Engineer: This site on the phosphocarrier protein HPr mixes hydrophobic side chains with several acids and a lysine on a largely helical surface. A nanobody has to cover the greasy parts without stranding those charges.

The target is: MKELTVEITNESGLHARPATAFTQLAAKFASKVTIAANGKTADAKSILTVLTLGATKGTSVTLTADGADEDDALVALSEFLTTNHD

The starting nanobody is: QGQLVESGGGLVQPGGSLRLSCADAGSIEDIIYMGWYRQAPGKERELVARIYDVDFPVYADFVKGRFTISRDNAKSTLYLQMNSLKPEDTAMYYCAKRVIPSGATAEQYWGQGTRVTVSA

In silico complex, binder last:
């Protein structure tokens, strides 16, 4: 199990479209992945629960991954949150 | 074992364009991402662009909209379209893929590289 805390610097945050891409990316990994923000915790592979986080630019999020690919999951998902896309 | 073969490098004037290709004969299952890295003389290898298997591209800051990474899923081929080339872009460009084999240690495979020279 590994944990990583990052601040969202992406202008779009985790609104509907970025949240869909985020959960699809998380689903590529075998690890169990959770994301915590704003006092809430969500399954990173579930679009509905990710949307409840209210995570926007500037929000501090904590990613937790547990599994064989946990390191790669944390790298990929933190890059998503801290990199501009589109 | 994956095998990556780059092509498309060459000599070009500043402001010019090149399109790099990387053919991958390996399985597309278990791929996390494919990407392009570059290494200029006297410098460390650095990321240029990645594309995750959910069609999600990531670019190094120095790219600034000049390059576009893409994948042709049908041919297992990775591309880098490079526009507005600058002398600073002169480097050996390497294709890479990162996979998680069954049994769980992620591995990264590299091509041999294709040389890009941008010079007046």

Analyst: Structures and outcomes here are all computed, with no lab measurement behind them. Numbering is sequential along each chain, not by an antibody scheme.

In the binder's CDR1, I32 rests against target F29 and D72. In CDR2, R50 and D53 form salt bridges with target E79 and K28 respectively, while Y52, V54, F56 and V58 supply packing. In CDR3, R98 pairs with target D72, and I100 meets target D69.

Engineer: What happens to affinity when the binder takes I to Q at position 32, R to Y at position 50, Y to F at position 52 and F to W at position 56?

Analyst: Predicted affinity drops, and no reliable pose emerges. The variant removes the charge and hydroxyl that engage target E79, puts a polar group beside target F29, and enlarges the ring against target F80 and H85. Any of these could contribute.

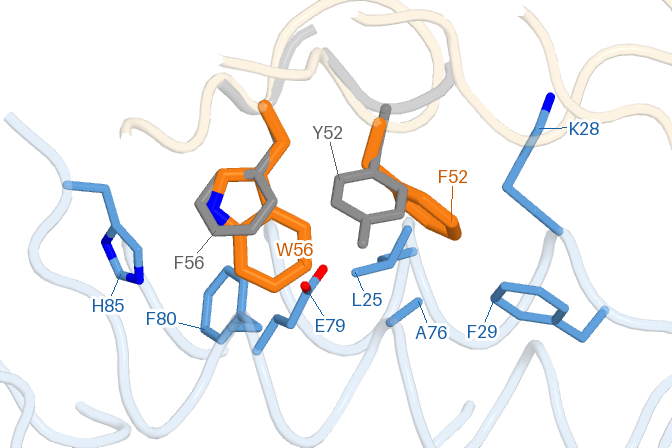
Replacements F to W at position 56 and Y to F at position 52 are laid onto the baseline pose near target E79, F80 and H85, with old side chains gray, new ones orange and target residues blue. Dashes in these pictures mark polar contacts in a single prediction; the text follows the consensus of the predictions, so the two can differ.

Engineer: Before I order I to L at position 32, does it hurt binding?

Analyst: No, it is predicted to help, and it joins the baseline. Both side chains lie against target F29 and D72, so the contacts don't explain the gain. Leucine branches farther from the backbone and may fit more comfortably.

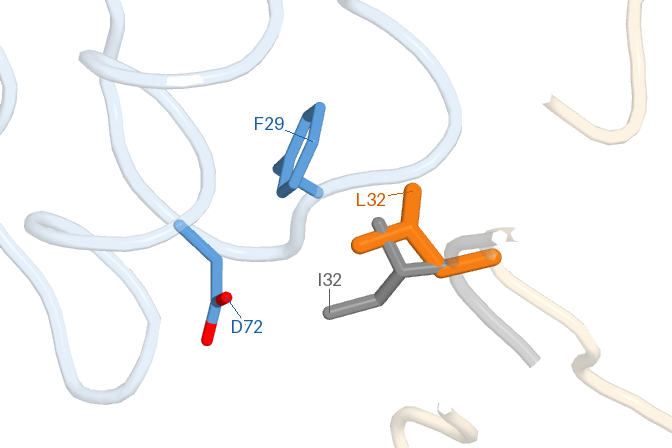
I to L at position 32 is shown with target F29 and D72.

Engineer: Would L to F at position 32, R to K at position 50, Y to T at position 52 and P to Q at position 57 bind better or worse than the baseline?

Analyst: Far worse in the prediction, with no dependable pose. Threonine probably cannot span target L25, A76 and E79 as tyrosine does, and phenylalanine may crowd target F29, but the replacements can't be judged separately.

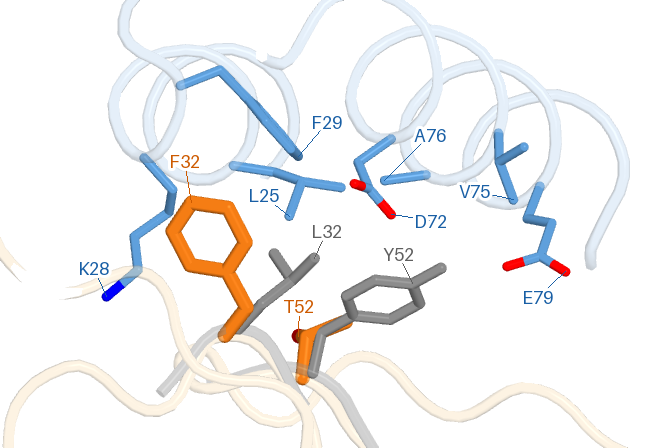
L to F at position 32 and Y to T at position 52 are overlaid on the baseline pose near target F29, A76 and E79.

Engineer: Describe the change in predicted affinity from A to S at position 104.

Analyst: It holds about steady, so the baseline keeps alanine. That CDR3 residue has no consistent target contact, and serine only grazes target A68, apparently too little to matter.

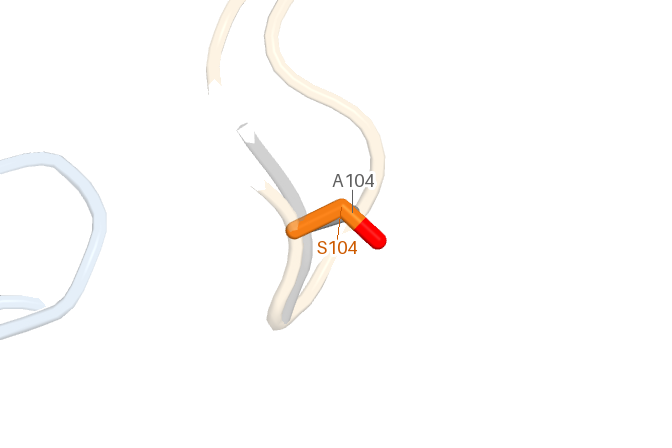
A to S at position 104 is shown with no target residue close enough to draw.

Engineer: Would swapping the baseline for D to R at position 53 improve our hit?

Analyst: No, it is a large predicted setback. Aspartate pairs with target K28, whereas arginine would bring a long, positive side chain toward that lysine. Repulsion or crowding is plausible, though the variant's pose is unresolved.

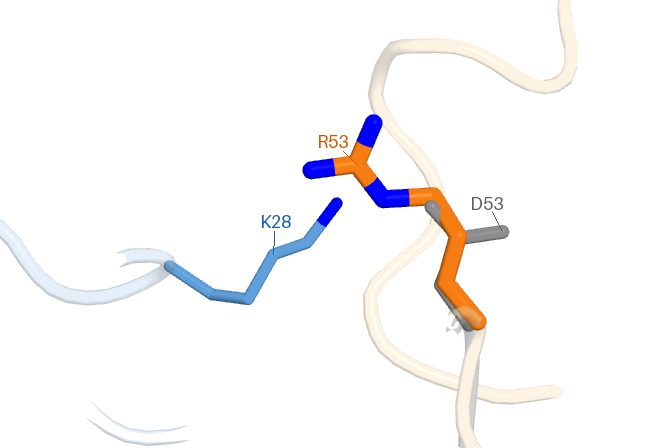
D to R at position 53 is laid onto the baseline pose beside target K28.

Engineer: What does V to Y at position 58 do to affinity?

Analyst: It lowers predicted affinity sharply. In the baseline, the compact valine sits against target E79, which also engages binder R50 and Y52. A bulky ring may disrupt that cluster, but there is no trustworthy pose to confirm it.

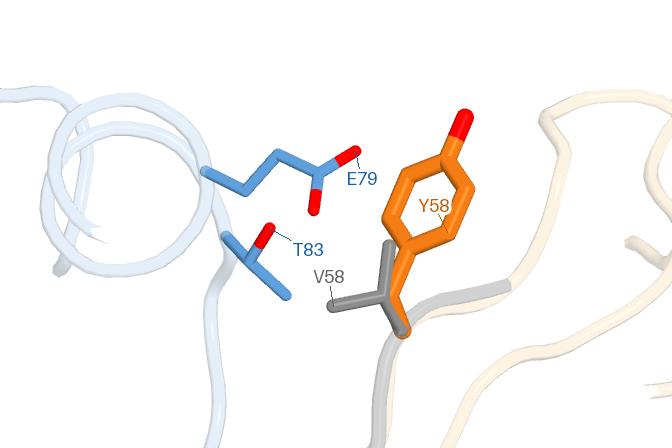
V to Y at position 58 is overlaid on the baseline pose near target E79 and T83.

Engineer: Before I order Y to V at position 52, D to E at position 53, F to T at position 56 and I to M at position 100, do they hurt?

Analyst: Yes, predicted binding suffers badly, and the placement becomes uncertain. Two aromatic rings disappear, including the one covering target E79, F80, T83 and H85. Lost packing is a reasonable suspect, although the longer acid and flexible methionine could also contribute.

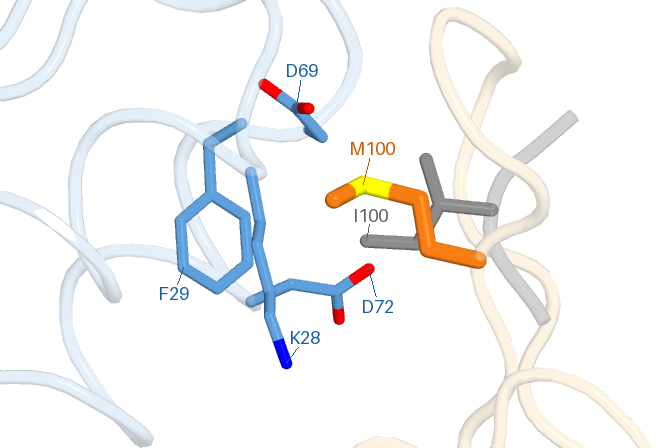
I to M at position 100 is shown with target K28, F29, D69 and D72.

Engineer: Would D to S at position 53, F to L at position 56, I to L at position 100 and P to I at position 101 bind better or worse?

Analyst: Much worse, as modelled, with no settled pose. Serine gives up the charge facing target K28, and leucine at 56 offers less surface to target F80 and H85. Binder P101 has no lasting contact, but replacing it might loosen CDR3. No single cause is isolated.

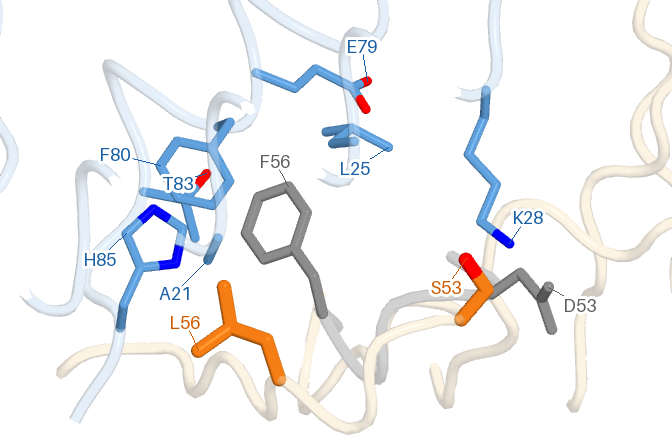
F to L at position 56 and D to S at position 53 appear with target K28, F80 and H85.

Engineer: Describe the predicted change from Y to F at position 52 with F to L at position 56.

Analyst: Predicted affinity falls steeply, leaving no credible pose. The first replacement removes the hydroxyl that hydrogen-bonds to target E79, and the second removes the flat ring against target F80 and H85. This pair alone doesn't say which matters more.

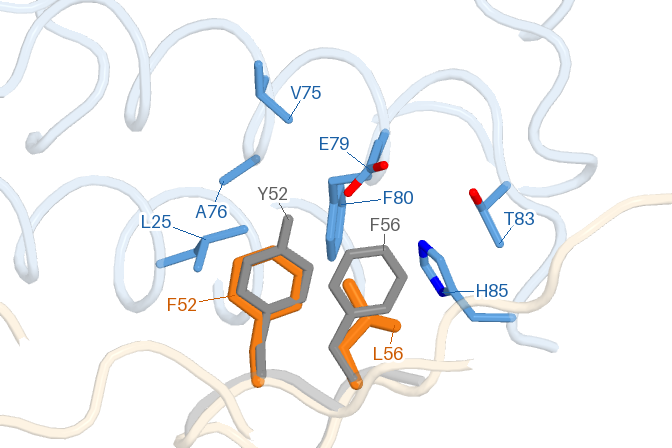
Y to F at position 52 and F to L at position 56 are laid onto the baseline pose near target E79, F80 and H85.

Engineer: Would swapping in F to K at position 56, V to L at position 58, I to L at position 100 and A to V at position 106 improve our hit?

Analyst: No, the prediction is a major setback, without a clear pose. Lysine would put a charge where the ring meets target F80, which is probably costly. Extra bulk beside target E79 and D72 could also matter, so the blame stays undivided.

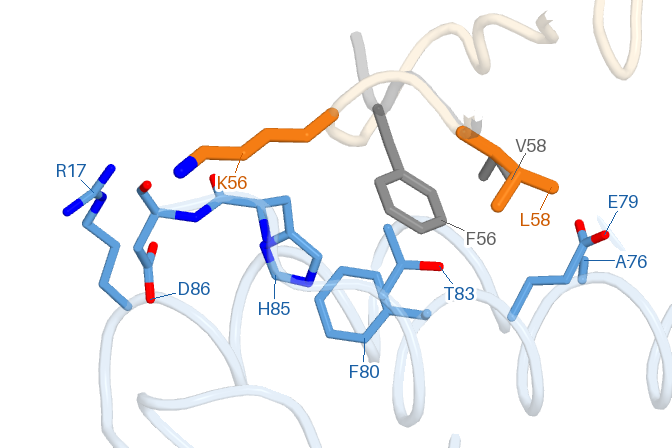
F to K at position 56 and V to L at position 58 are overlaid on the baseline pose near target E79, F80, T83 and H85.

Engineer: What does Y to F at position 52 do by itself?

Analyst: Nothing meaningful to predicted affinity, so tyrosine stays. Tyrosine touches target L25 and A76 and hydrogen-bonds to E79, while phenylalanine meets target F80 in a different pose. The hydroxyl thus seems dispensable if the binder can resettle. That implicates leucine at 56 in the earlier double replacement, at least in that pairing.

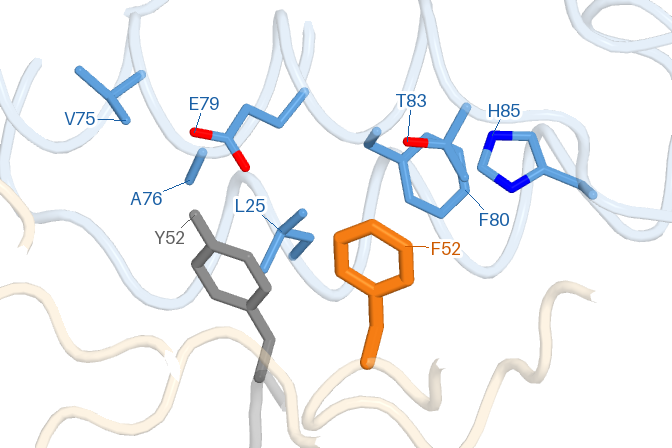
Y to F at position 52 is shown with target L25, A76, E79 and F80.

Engineer: Before I order L to I at position 32, R to Y at position 50, D to R at position 53 and R to G at position 98, do they hurt?

Analyst: Yes, modelled binding suffers greatly, and the pose is undetermined. The variant removes the binder's salt-bridge partners for target E79, K28 and D72, and undoes the helpful leucine. Lost charge pairing is a likely contributor.

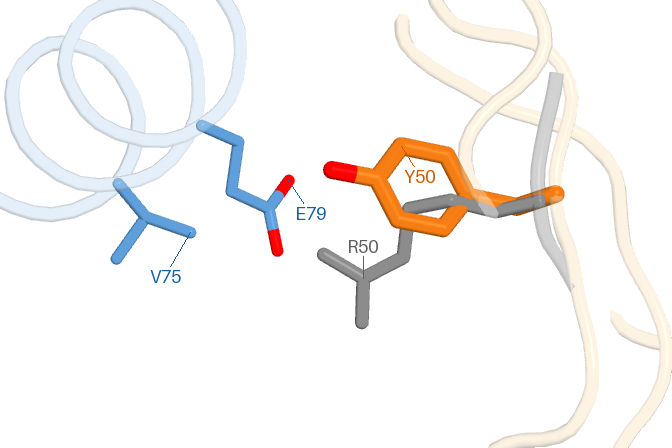
R to Y at position 50 is laid onto the baseline pose near target V75 and E79.

Engineer: Would Y to I at position 52 with D to R at position 53 bind better or worse?

Analyst: Far worse, by prediction, with no convincing placement. Arginine facing target K28 is already very damaging alone, so we can't tell what losing the ring against target L25 and A76 adds.

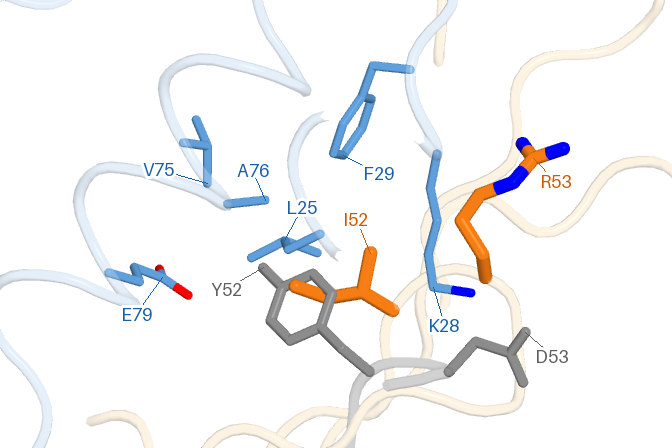
Y to I at position 52 and D to R at position 53 appear with target L25, K28, A76 and E79.

Engineer: Describe the predicted change from D to S at position 53 alone.

Analyst: Predicted affinity falls. Serine only brushes target L25 and K28, losing the salt bridge, and the binder shifts. Binder R50 trades its salt bridge with target E79 for a hydrogen bond to target T83, Y52 moves from target A76 to F80, and L32 leaves target D72. A new hydrogen bond from binder Y33 to target E79 apparently doesn't compensate. The aspartate seems to anchor this pose.

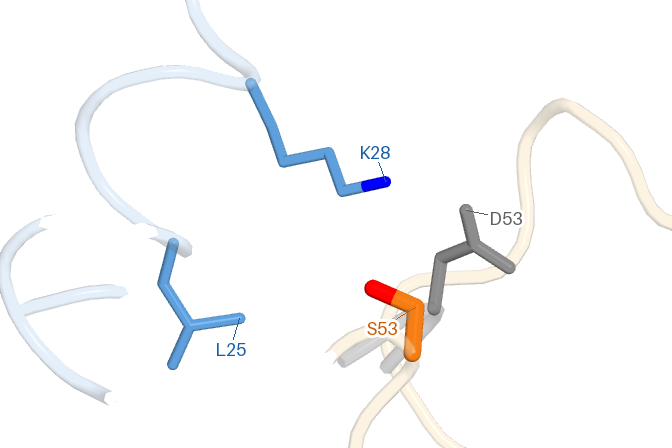
D to S at position 53 is shown with target L25 and K28.

Engineer: Would swapping in I to L at position 100 and T to P at position 105 improve our hit?

Analyst: Yes, it is a predicted improvement, and both enter the baseline. Leucine keeps isoleucine's contact with target F29 but leans on K28 instead of D69. Proline grazes target A68, where threonine has no consistent contact, and may stiffen CDR3. Either replacement could be responsible.

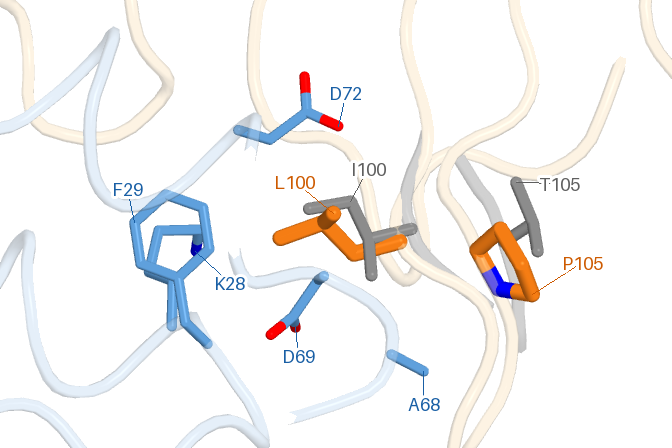
I to L at position 100 and T to P at position 105 appear with target K28, F29, A68 and D69.

Engineer: What do D to S at position 53, P to A at position 57, P to R at position 101 and A to S at position 104 do to affinity?

Analyst: They raise predicted affinity, and all four are carried forward. Serine at 53 again loses the salt bridge to target K28, but now binder D30 in CDR1 takes it over, which may explain why the loss is tolerated here. Positions 57 and 104 still only skim target T83 and A68, and 101 still has no regular contact. Removing prolines might let the loops adjust, but no replacement can be credited individually.

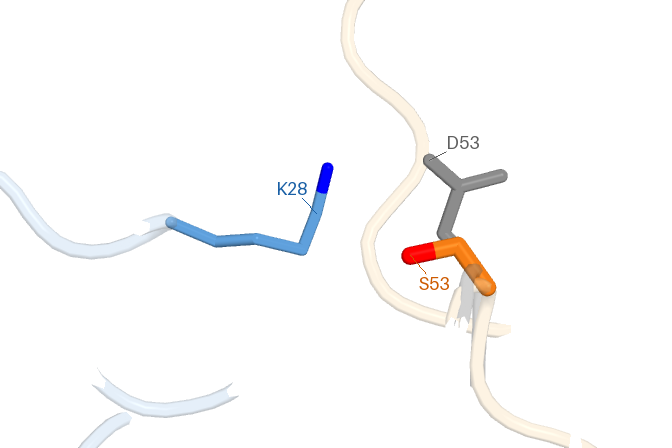
D to S at position 53 is shown beside target K28.

Engineer: Before I order D to Y at position 30, Y to K at position 52, S to F at position 53 and L to I at position 100, do they hurt?

Analyst: Yes, predicted binding suffers severely, with no reliable pose. Target K28 loses its acidic partner and would face two bulky rings, while lysine replaces the tyrosine against target A76. These are plausible causes that can't be separated from the reversion at 100.

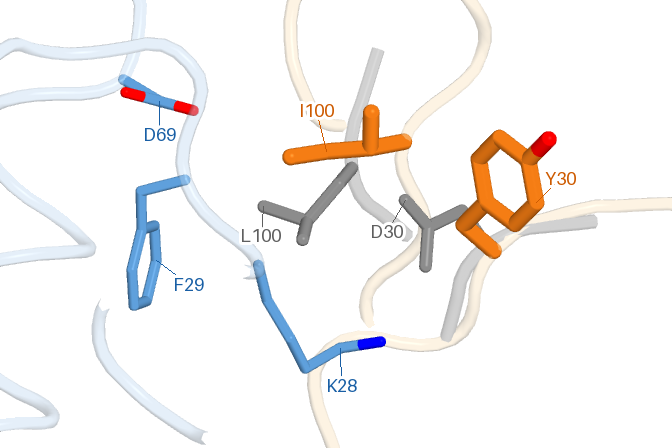
L to I at position 100 and D to Y at position 30 are overlaid on the baseline pose near target K28, F29 and D69.

Engineer: Which design comes out best overall?

Analyst: The one carrying L32, S53, A57, L100, R101, S104 and P105. It is predicted to bind far better than the start, with moderate confidence in its interface.

Its sequence is: QGQLVESGGGLVQPGGSLRLSCADAGSIEDILYMGWYRQAPGKERELVARIYSVDFAVYADFVKGRFTISRDNAKSTLYLQMNSLKPEDTAMYYCAKRVLRSGSPAEQYWGQGTRVTVSA

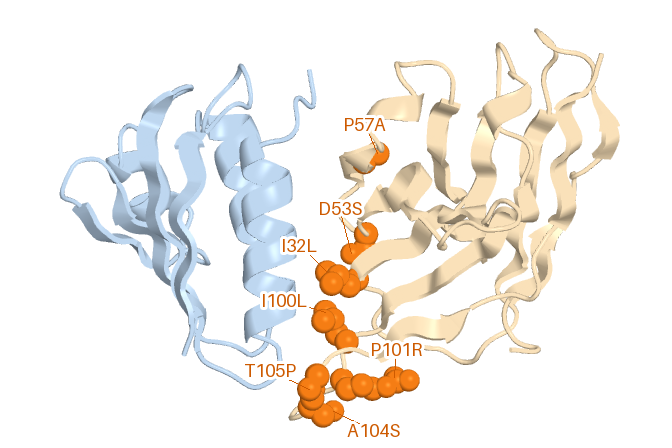
The final complex shows the target in pale blue and the binder in pale orange, with side chains that differ from the start as orange spheres.

Engineer: What does this target want from a binder?

Analyst: The predictions favor opposite charges at three points: binder R50 for target E79, R98 for target D72, and an aspartate, at 53 or 30, for target K28. The arginines are never replaced alone, so their importance rests mainly on their contacts.

For packing, they favor leucine at binder 32 against target F29, joined by leucine at 100 when proline occupies 105. In CDR2, they favor aromatic rings at 52 and 56, with F56 covering target F80 and H85, and a compact valine at 58. Binder V54 meets target L25 but is never varied.

They argue against arginine at 53, a bulky ring at 58, losing the ring at 56, and leaving target K28 without an acidic partner.